The starting design was a 72-residue minibinder that laid two helices against an HTH LysR-type domain-containing protein from Bacteroidota.

Target sequence: MPNKLKEVLKPNLKPEAWLTIRIGTSEGRFLGPGRVELLERIAETGSINKAAQSMKMSYKKAWEMIHDMNEQCKEPLVISKSGGEDGGGTQVTEQGLLLIKEYKKLVEEIQSFAESKLR

Starting binder sequence: SRRLTNPELADRILQALDAFFFRHPRFVPHFEGLIAEVERVAASGGPDDEEVYAKLEALQRRIKARMRRLLQ

Modelled complex:
Amino acid sequence: MPNKLKEVLKPNLKPEAWLTIRIGTSEGRFLGPGRVELLERIAETGSINKAAQSMKMSYKKAWEMIHDMNEQCKEPLVISKSGGEDGGGTQVTEQGLLLIKEYKKLVEEIQSFAESKLR
Amino acid sequence: SRRLTNPELADRILQALDAFFFRHPRFVPHFEGLIAEVERVAASGGPDDEEVYAKLEALQRRIKARMRRLLQ
Repeated sequence: MPNKLKEVLKPNLKPEAWLTIRIGTSEGRFLGPGRVELLERIAETGSINKAAQSMKMSYKKAWEMIHDMNEQCKEPLVISKSGGEDGGGTQVTEQGLLLIKEYKKLVEEIQSFAESKLR
Repeated sequence: SRRLTNPELADRILQALDAFFFRHPRFVPHFEGLIAEVERVAASGGPDDEEVYAKLEALQRRIKARMRRLLQ
């Protein structure tokens, strides 16, 4: 099927793989592009609200996504940081940072595989 | 000006809720209306709008009072 694409497309058009990778469990959604982006922006800003605003997402929605992910984990991905170096806020844990890295690696591997099938 | 901007005050209010909700997640539904009001009020004017600032301060007091009542 992928080899058929070059036959039907105009000669100057190059197909690309546009992928969305979501990871779920028996309890529902766990990770996806939006949830990983939220974690990254929390890691960068120290604030659920600032992360939500940067994604044009309501605070309530962002909190629900964080809570849902934390509830599925043995150890939390996001915790409250009391009176730290920056005075307080929200922190992505080492487990959360590792999970972001592993998710991105998985997506890169899948993307590369898909692209190889379109050449 | 040395005061927080309206977005900064709104962020501070919601950061206090973050800490409270991490410790007491069962209370999140008790604040849905107040959270929505903080977001709406913060968006209703510019960063230095004094009327918006006063409304945010009033919401902050209401939120803090509700936290205290729920912990009694």

From the binder's first helix, D11, L14 and D18 met a target surface that included S47, I48, N49, K50, Y59 and T90. Farther along, F21 lay against target W63, and F22 against target I48 and the strand residues V78, I79 and S80. From the second helix, binder P25 and V28 touched target H67 and W63, respectively, E32 paired with target K60, and I35 and E39 met target Y59.

All structures and binding effects described here were inferred by computation, not observed in experiments. Each candidate carried one binder mutation and was compared with the running best, which was initially the starting design.

The first candidate, F21L, replaced the phenylalanine lying against target W63 with leucine. It was predicted to be harmful. Leucine still touched W63. Elsewhere, binder D11 traded its hydrogen bond to target S47 for a salt bridge with K50, and binder F22 lost contact with target I79. A branched aliphatic side chain probably matched the flat face of the tryptophan less well than a ring did.

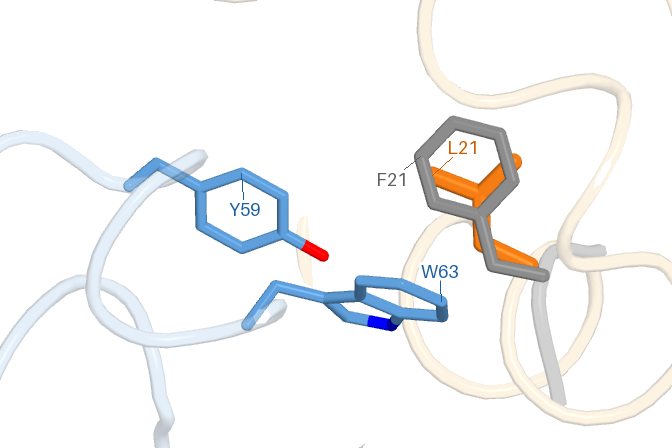
F21L is shown near target Y59 and W63, with the old side chain in gray, the new one in orange and target residues in blue. In every panel, a dashed line is a polar contact in that particular model; the description keeps to bonds found in a majority of the models.

D11W put tryptophan in place of the aspartate that hydrogen-bonded to target S47 and N49 and rested against K50. The mutation was predicted to be very harmful. The binder could no longer be placed reliably on the target, so no new contacts could be assigned. A bulky indole was probably a poor substitute for a small carboxylate at this polar patch.

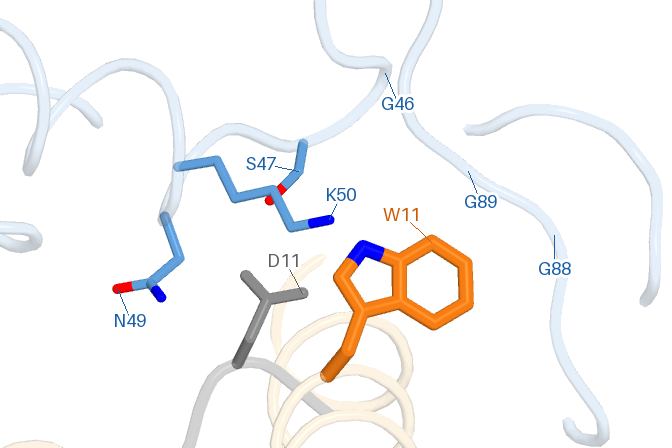
D11W is shown with target S47, N49, K50 and nearby glycines.

In F22V, valine replaced the ring that spanned target I48, V78, I79 and S80. This was predicted to be severely harmful, and no trustworthy binding arrangement emerged. Valine is hydrophobic but short, and it likely could not fill the space between the target's helix and strand.

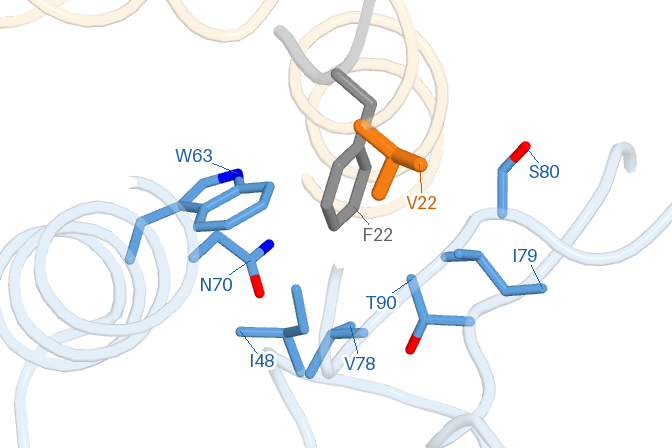
F22V is shown among target I48, W63, V78, I79 and S80.

The next candidate, D11P, exchanged the aspartate at target S47, N49 and K50 for proline. It was predicted to be harmful. Proline made no lasting target contact. Binder D18 lost its hydrogen bond to target T90 and gained one to W63, binder F21 reached target Y59, and binder E39 let go of the Y59 backbone. The missing polar side chain may explain the result, perhaps compounded by proline's tendency to distort helices.

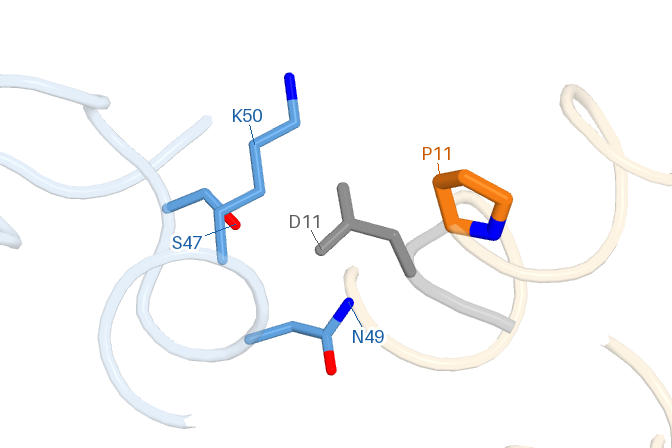
D11P is shown beside target S47, N49 and K50.

F21V placed valine where phenylalanine had met target W63. This mutation was predicted to be harmful. Valine kept a contact with W63, and binder P25 gained one, but binder D11 lost its contacts with target N49 and K50, and binder L14 left target Y59. These changes suggested that the first helix sat differently without the ring.

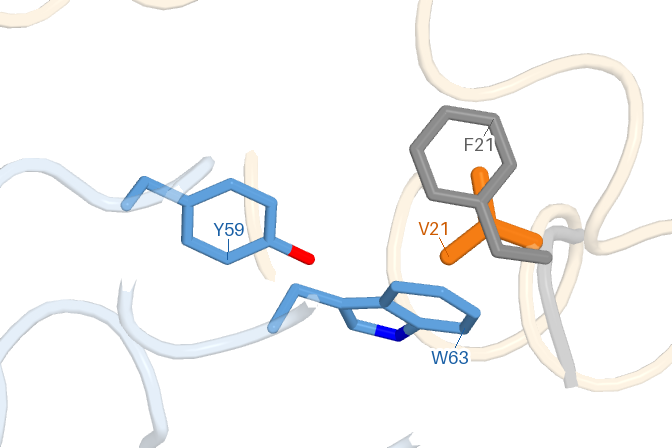
F21V is shown with target Y59 and W63.

On the second helix, I35K substituted lysine for the isoleucine that touched target Y59. The change was predicted to be strongly harmful, and the modelled complex became too uncertain to describe. A likely reason was that a flexible, charged side chain had displaced a compact nonpolar one at the tyrosine ring, where shedding water would be costly.

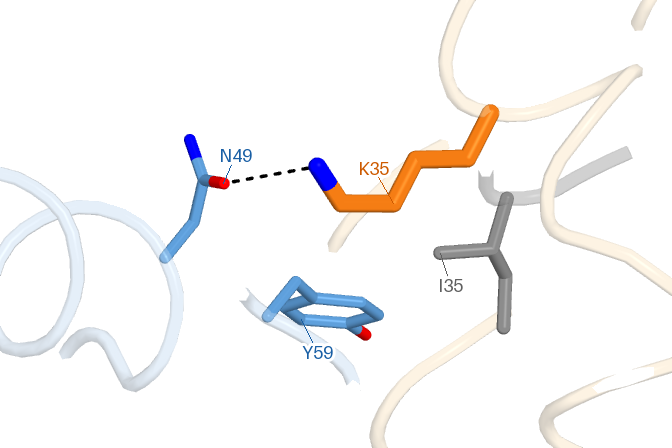
I35K is shown near target N49 and Y59.

F22L introduced leucine at the position contacting target I48, V78, I79 and S80. It was predicted to be harmful, though less so than valine. Leucine held the strand contacts and touched W63, but it did not reach I48, and binder D11 lost its contacts with target S47 and K50. The order of phenylalanine, leucine and valine was consistent with a site that rewarded a large hydrophobic side chain.

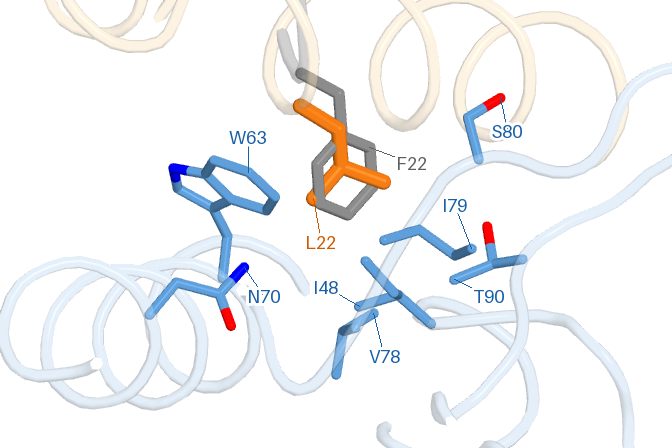
F22L is shown among target I48, W63, V78, I79 and S80.

D18S shortened and neutralized an aspartate that lay against target I48 and Y59 and hydrogen-bonded to Y59 and T90. This candidate was predicted to be very helpful and became the running best. Serine hydrogen-bonded to Y59 through both its side chain and its backbone, while its predecessor's contacts with I48 and T90 disappeared. Binder Q15 also came into contact with target G89. The small hydroxyl probably satisfied the tyrosine without burying a charge beside the nonpolar I48.

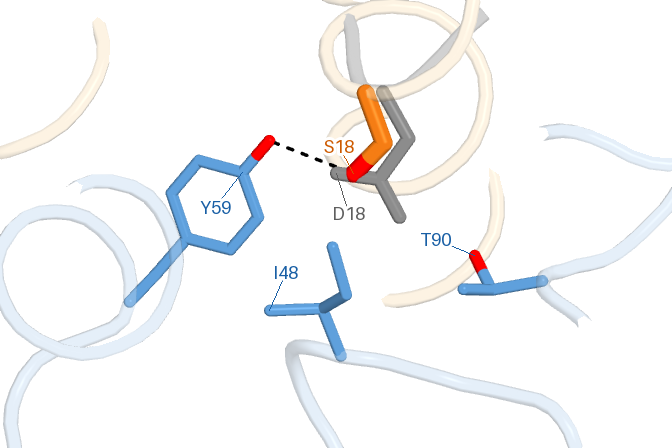
D18S is shown with target I48, Y59 and T90.

With S18 now carried forward, F21Y added a hydroxyl to the ring resting on target W63. That addition was predicted to be very harmful. Tyrosine still touched W63, and the contacts did not explain the penalty. The hydroxyl may have lacked room or a polar partner. Aromatic character alone was evidently not enough at this position.

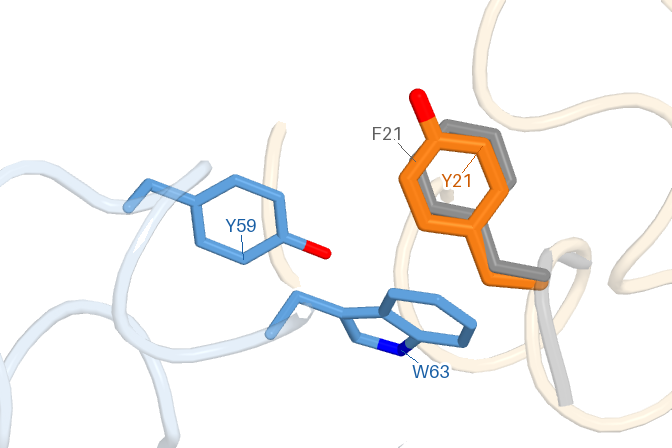
F21Y is shown beside target Y59 and W63.

E39P replaced the glutamate that hydrogen-bonded to the backbone of target Y59. The proline was predicted to be harmful. It had no persistent contact with the target. Its side chain cannot accept a hydrogen bond, and it may also have strained the binder's second helix, so the two possible costs could not be separated.

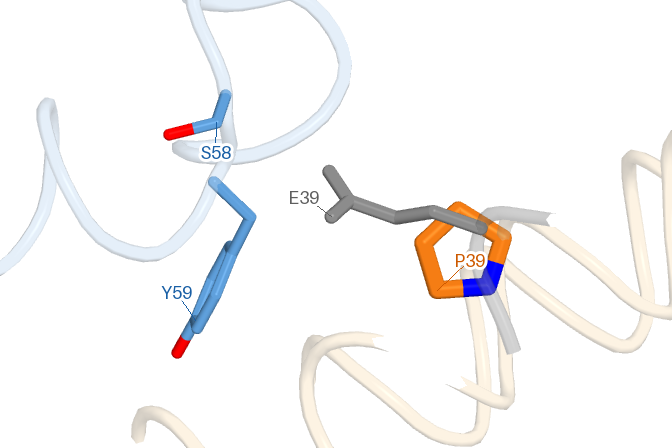
E39P is shown near target S58 and Y59.

E32R reversed the charge of the glutamate that lay along target K60 and formed a salt bridge with it. The reversal was predicted to be harmful. Arginine only grazed K60, and the salt bridge was gone. Repulsion between the two positive groups likely kept the side chains from lying together.

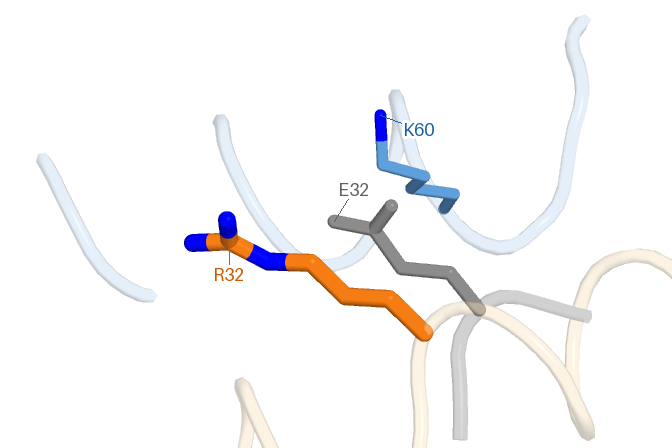
E32R is shown with target K60.

In Q15H, histidine took the place of the glutamine touching target G89. This was predicted to be highly harmful. Yet histidine kept the G89 contact, added one with G88 and hydrogen-bonded to the G88 backbone, so the contacts offered no explanation. One possibility was that a rigid ring accommodated this glycine-rich part of the target less easily than glutamine did.

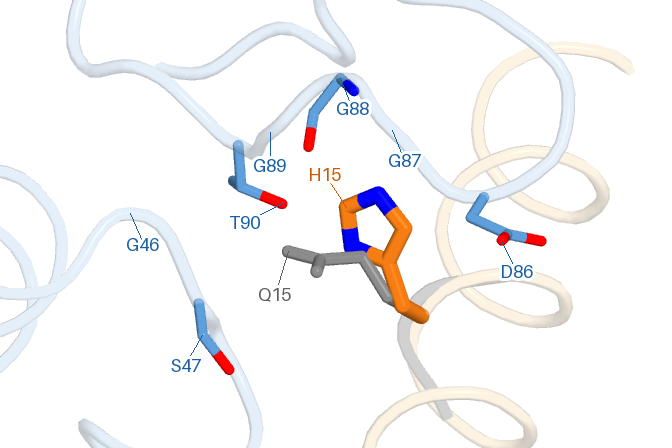
Q15H is shown with target G46, S47 and the stretch from D86 to T90.

F21I put isoleucine in place of the phenylalanine against target W63. The mutation was predicted to be very harmful. Isoleucine touched W63 and binder E39 gained a contact with target Y59, but binder S18 lost its backbone hydrogen bond to Y59. Every replacement at position 21 had retained the W63 contact and still fared worse, which pointed to a preference for the particular shape and nonpolar surface of phenylalanine.

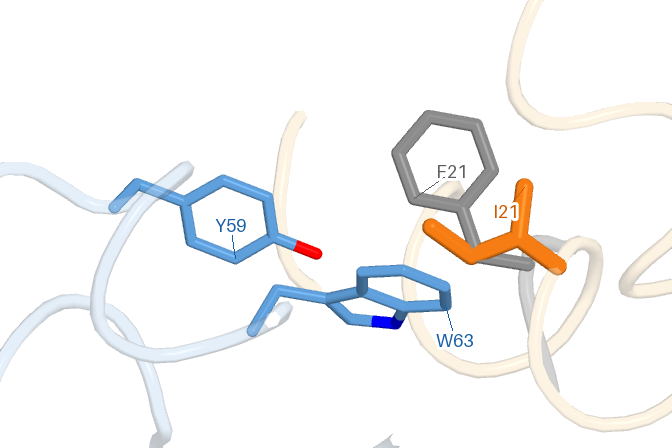
F21I is shown next to target Y59 and W63.

L17F enlarged a binder leucine that only brushed target Y59. It was predicted to be strongly harmful. The new ring did settle against Y59, as did binder E39, so the contacts alone did not account for the outcome. The added bulk may have crowded the tyrosine or disturbed the fit between the binder's own helices.

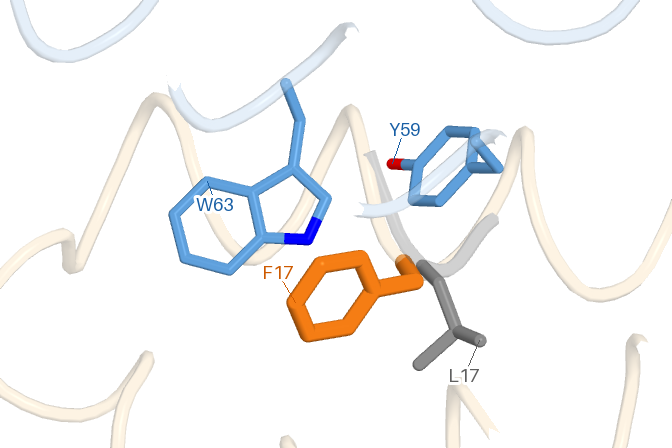
L17F is shown with target Y59 and W63.

L14F made the same substitution one helical turn earlier, where leucine contacted target N49 and Y59. This mutation was predicted to be helpful, and the candidate became the running best. Phenylalanine kept both partners. Binder Q15 gained a hydrogen bond to the backbone of target G46 and a contact with S47, and binder F22 reached target W63, while binder D11 gave up its hydrogen bond to N49. The broader ring probably covered N49 and Y59 more fully and adjusted the seating of the helix.

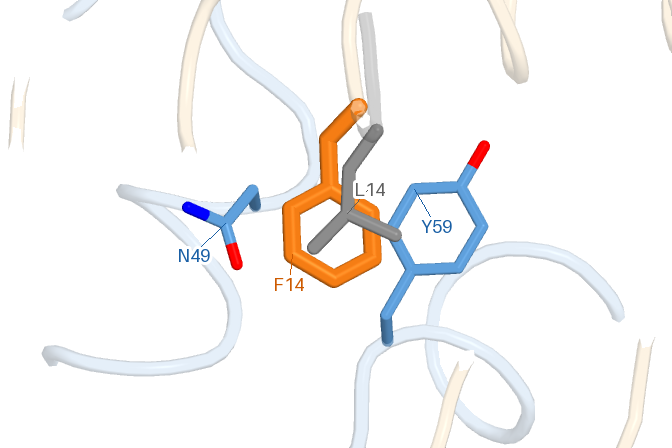
L14F is shown with target N49 and Y59.

In the design carrying F14 and S18, E32Y swapped the glutamate paired with target K60 for tyrosine. The swap was predicted to be harmless but brought no clear gain, so it was not kept. Tyrosine lay against K60 without a salt bridge. Together with the arginine result, this suggested that a negative charge was dispensable here, provided the side chain could rest along the lysine without repelling it.

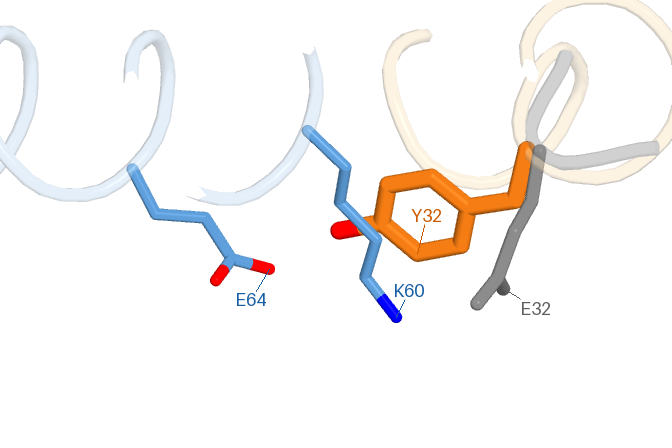
E32Y is shown near target K60 and E64.

E39F substituted phenylalanine for the glutamate bonded to the backbone of target Y59. The change was predicted to be severely harmful. The ring contacted Y59 but could not form the hydrogen bond, and binder F22 lost its contact with target W63. As with proline, the likely cost was a target backbone group left without its partner, here perhaps made worse by bulk.

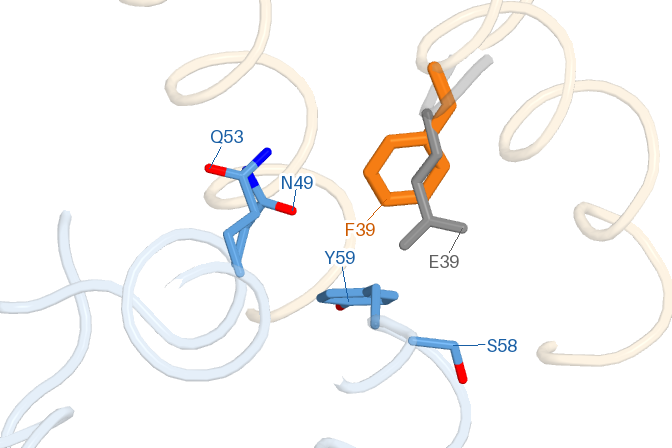
E39F is shown with target N49, Q53, S58 and Y59.

The best design overall carried D18S and L14F. It was predicted to bind much better than the starting design, and its interface was modelled with confidence.

Final binder sequence: SRRLTNPELADRIFQALSAFFFRHPRFVPHFEGLIAEVERVAASGGPDDEEVYAKLEALQRRIKARMRRLLQ

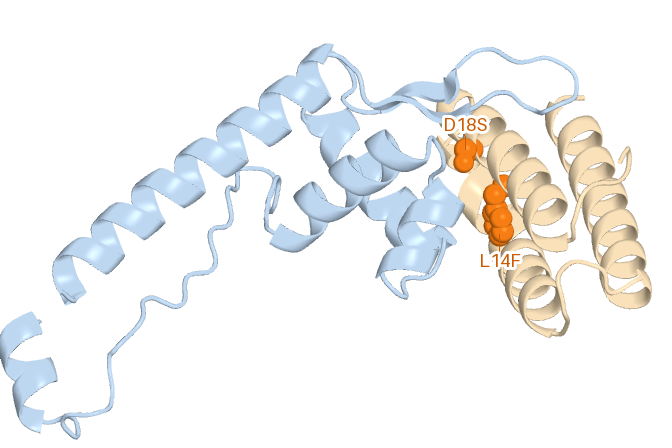
The whole final complex is shown with the target in pale blue, the binder in pale orange and the side chains that differ from the start as orange spheres.

Taken together, the predictions favored a binder built around target Y59, W63 and the hydrophobic patch beside them. At Y59, they favored phenylalanine at binder position 14, a small, neutral hydrogen-bonding serine at 18 and nonpolar isoleucine at 35, with glutamate at 39 to meet the backbone. Phenylalanine was preferred at 21, where it contacted target Y59 and W63 in the final model. It was also preferred at 22, where it reached target I48, W63, I66 and the strand from V78 to S80.

Around this core, the predictions favored aspartate at binder position 11, beside target S47 and K50, and glutamine at 15, between target G46, S47, G89 and T90. Either glutamate or tyrosine suited position 32, against target K60. Binder P25 and V28 kept their contacts with target H67 and W63 but were never varied.

The predictions disfavored smaller aliphatic side chains at binder positions 21 and 22, a hydroxyl on the ring at 21, aspartate at 18, and positive charge at 32 or 35. They also disfavored proline or a bulky aromatic at 11 and 39, histidine at 15 and phenylalanine at 17. New contacts alone were a poor guide: of the phenylalanines introduced against target Y59, only the one at position 14 was predicted to be helpful.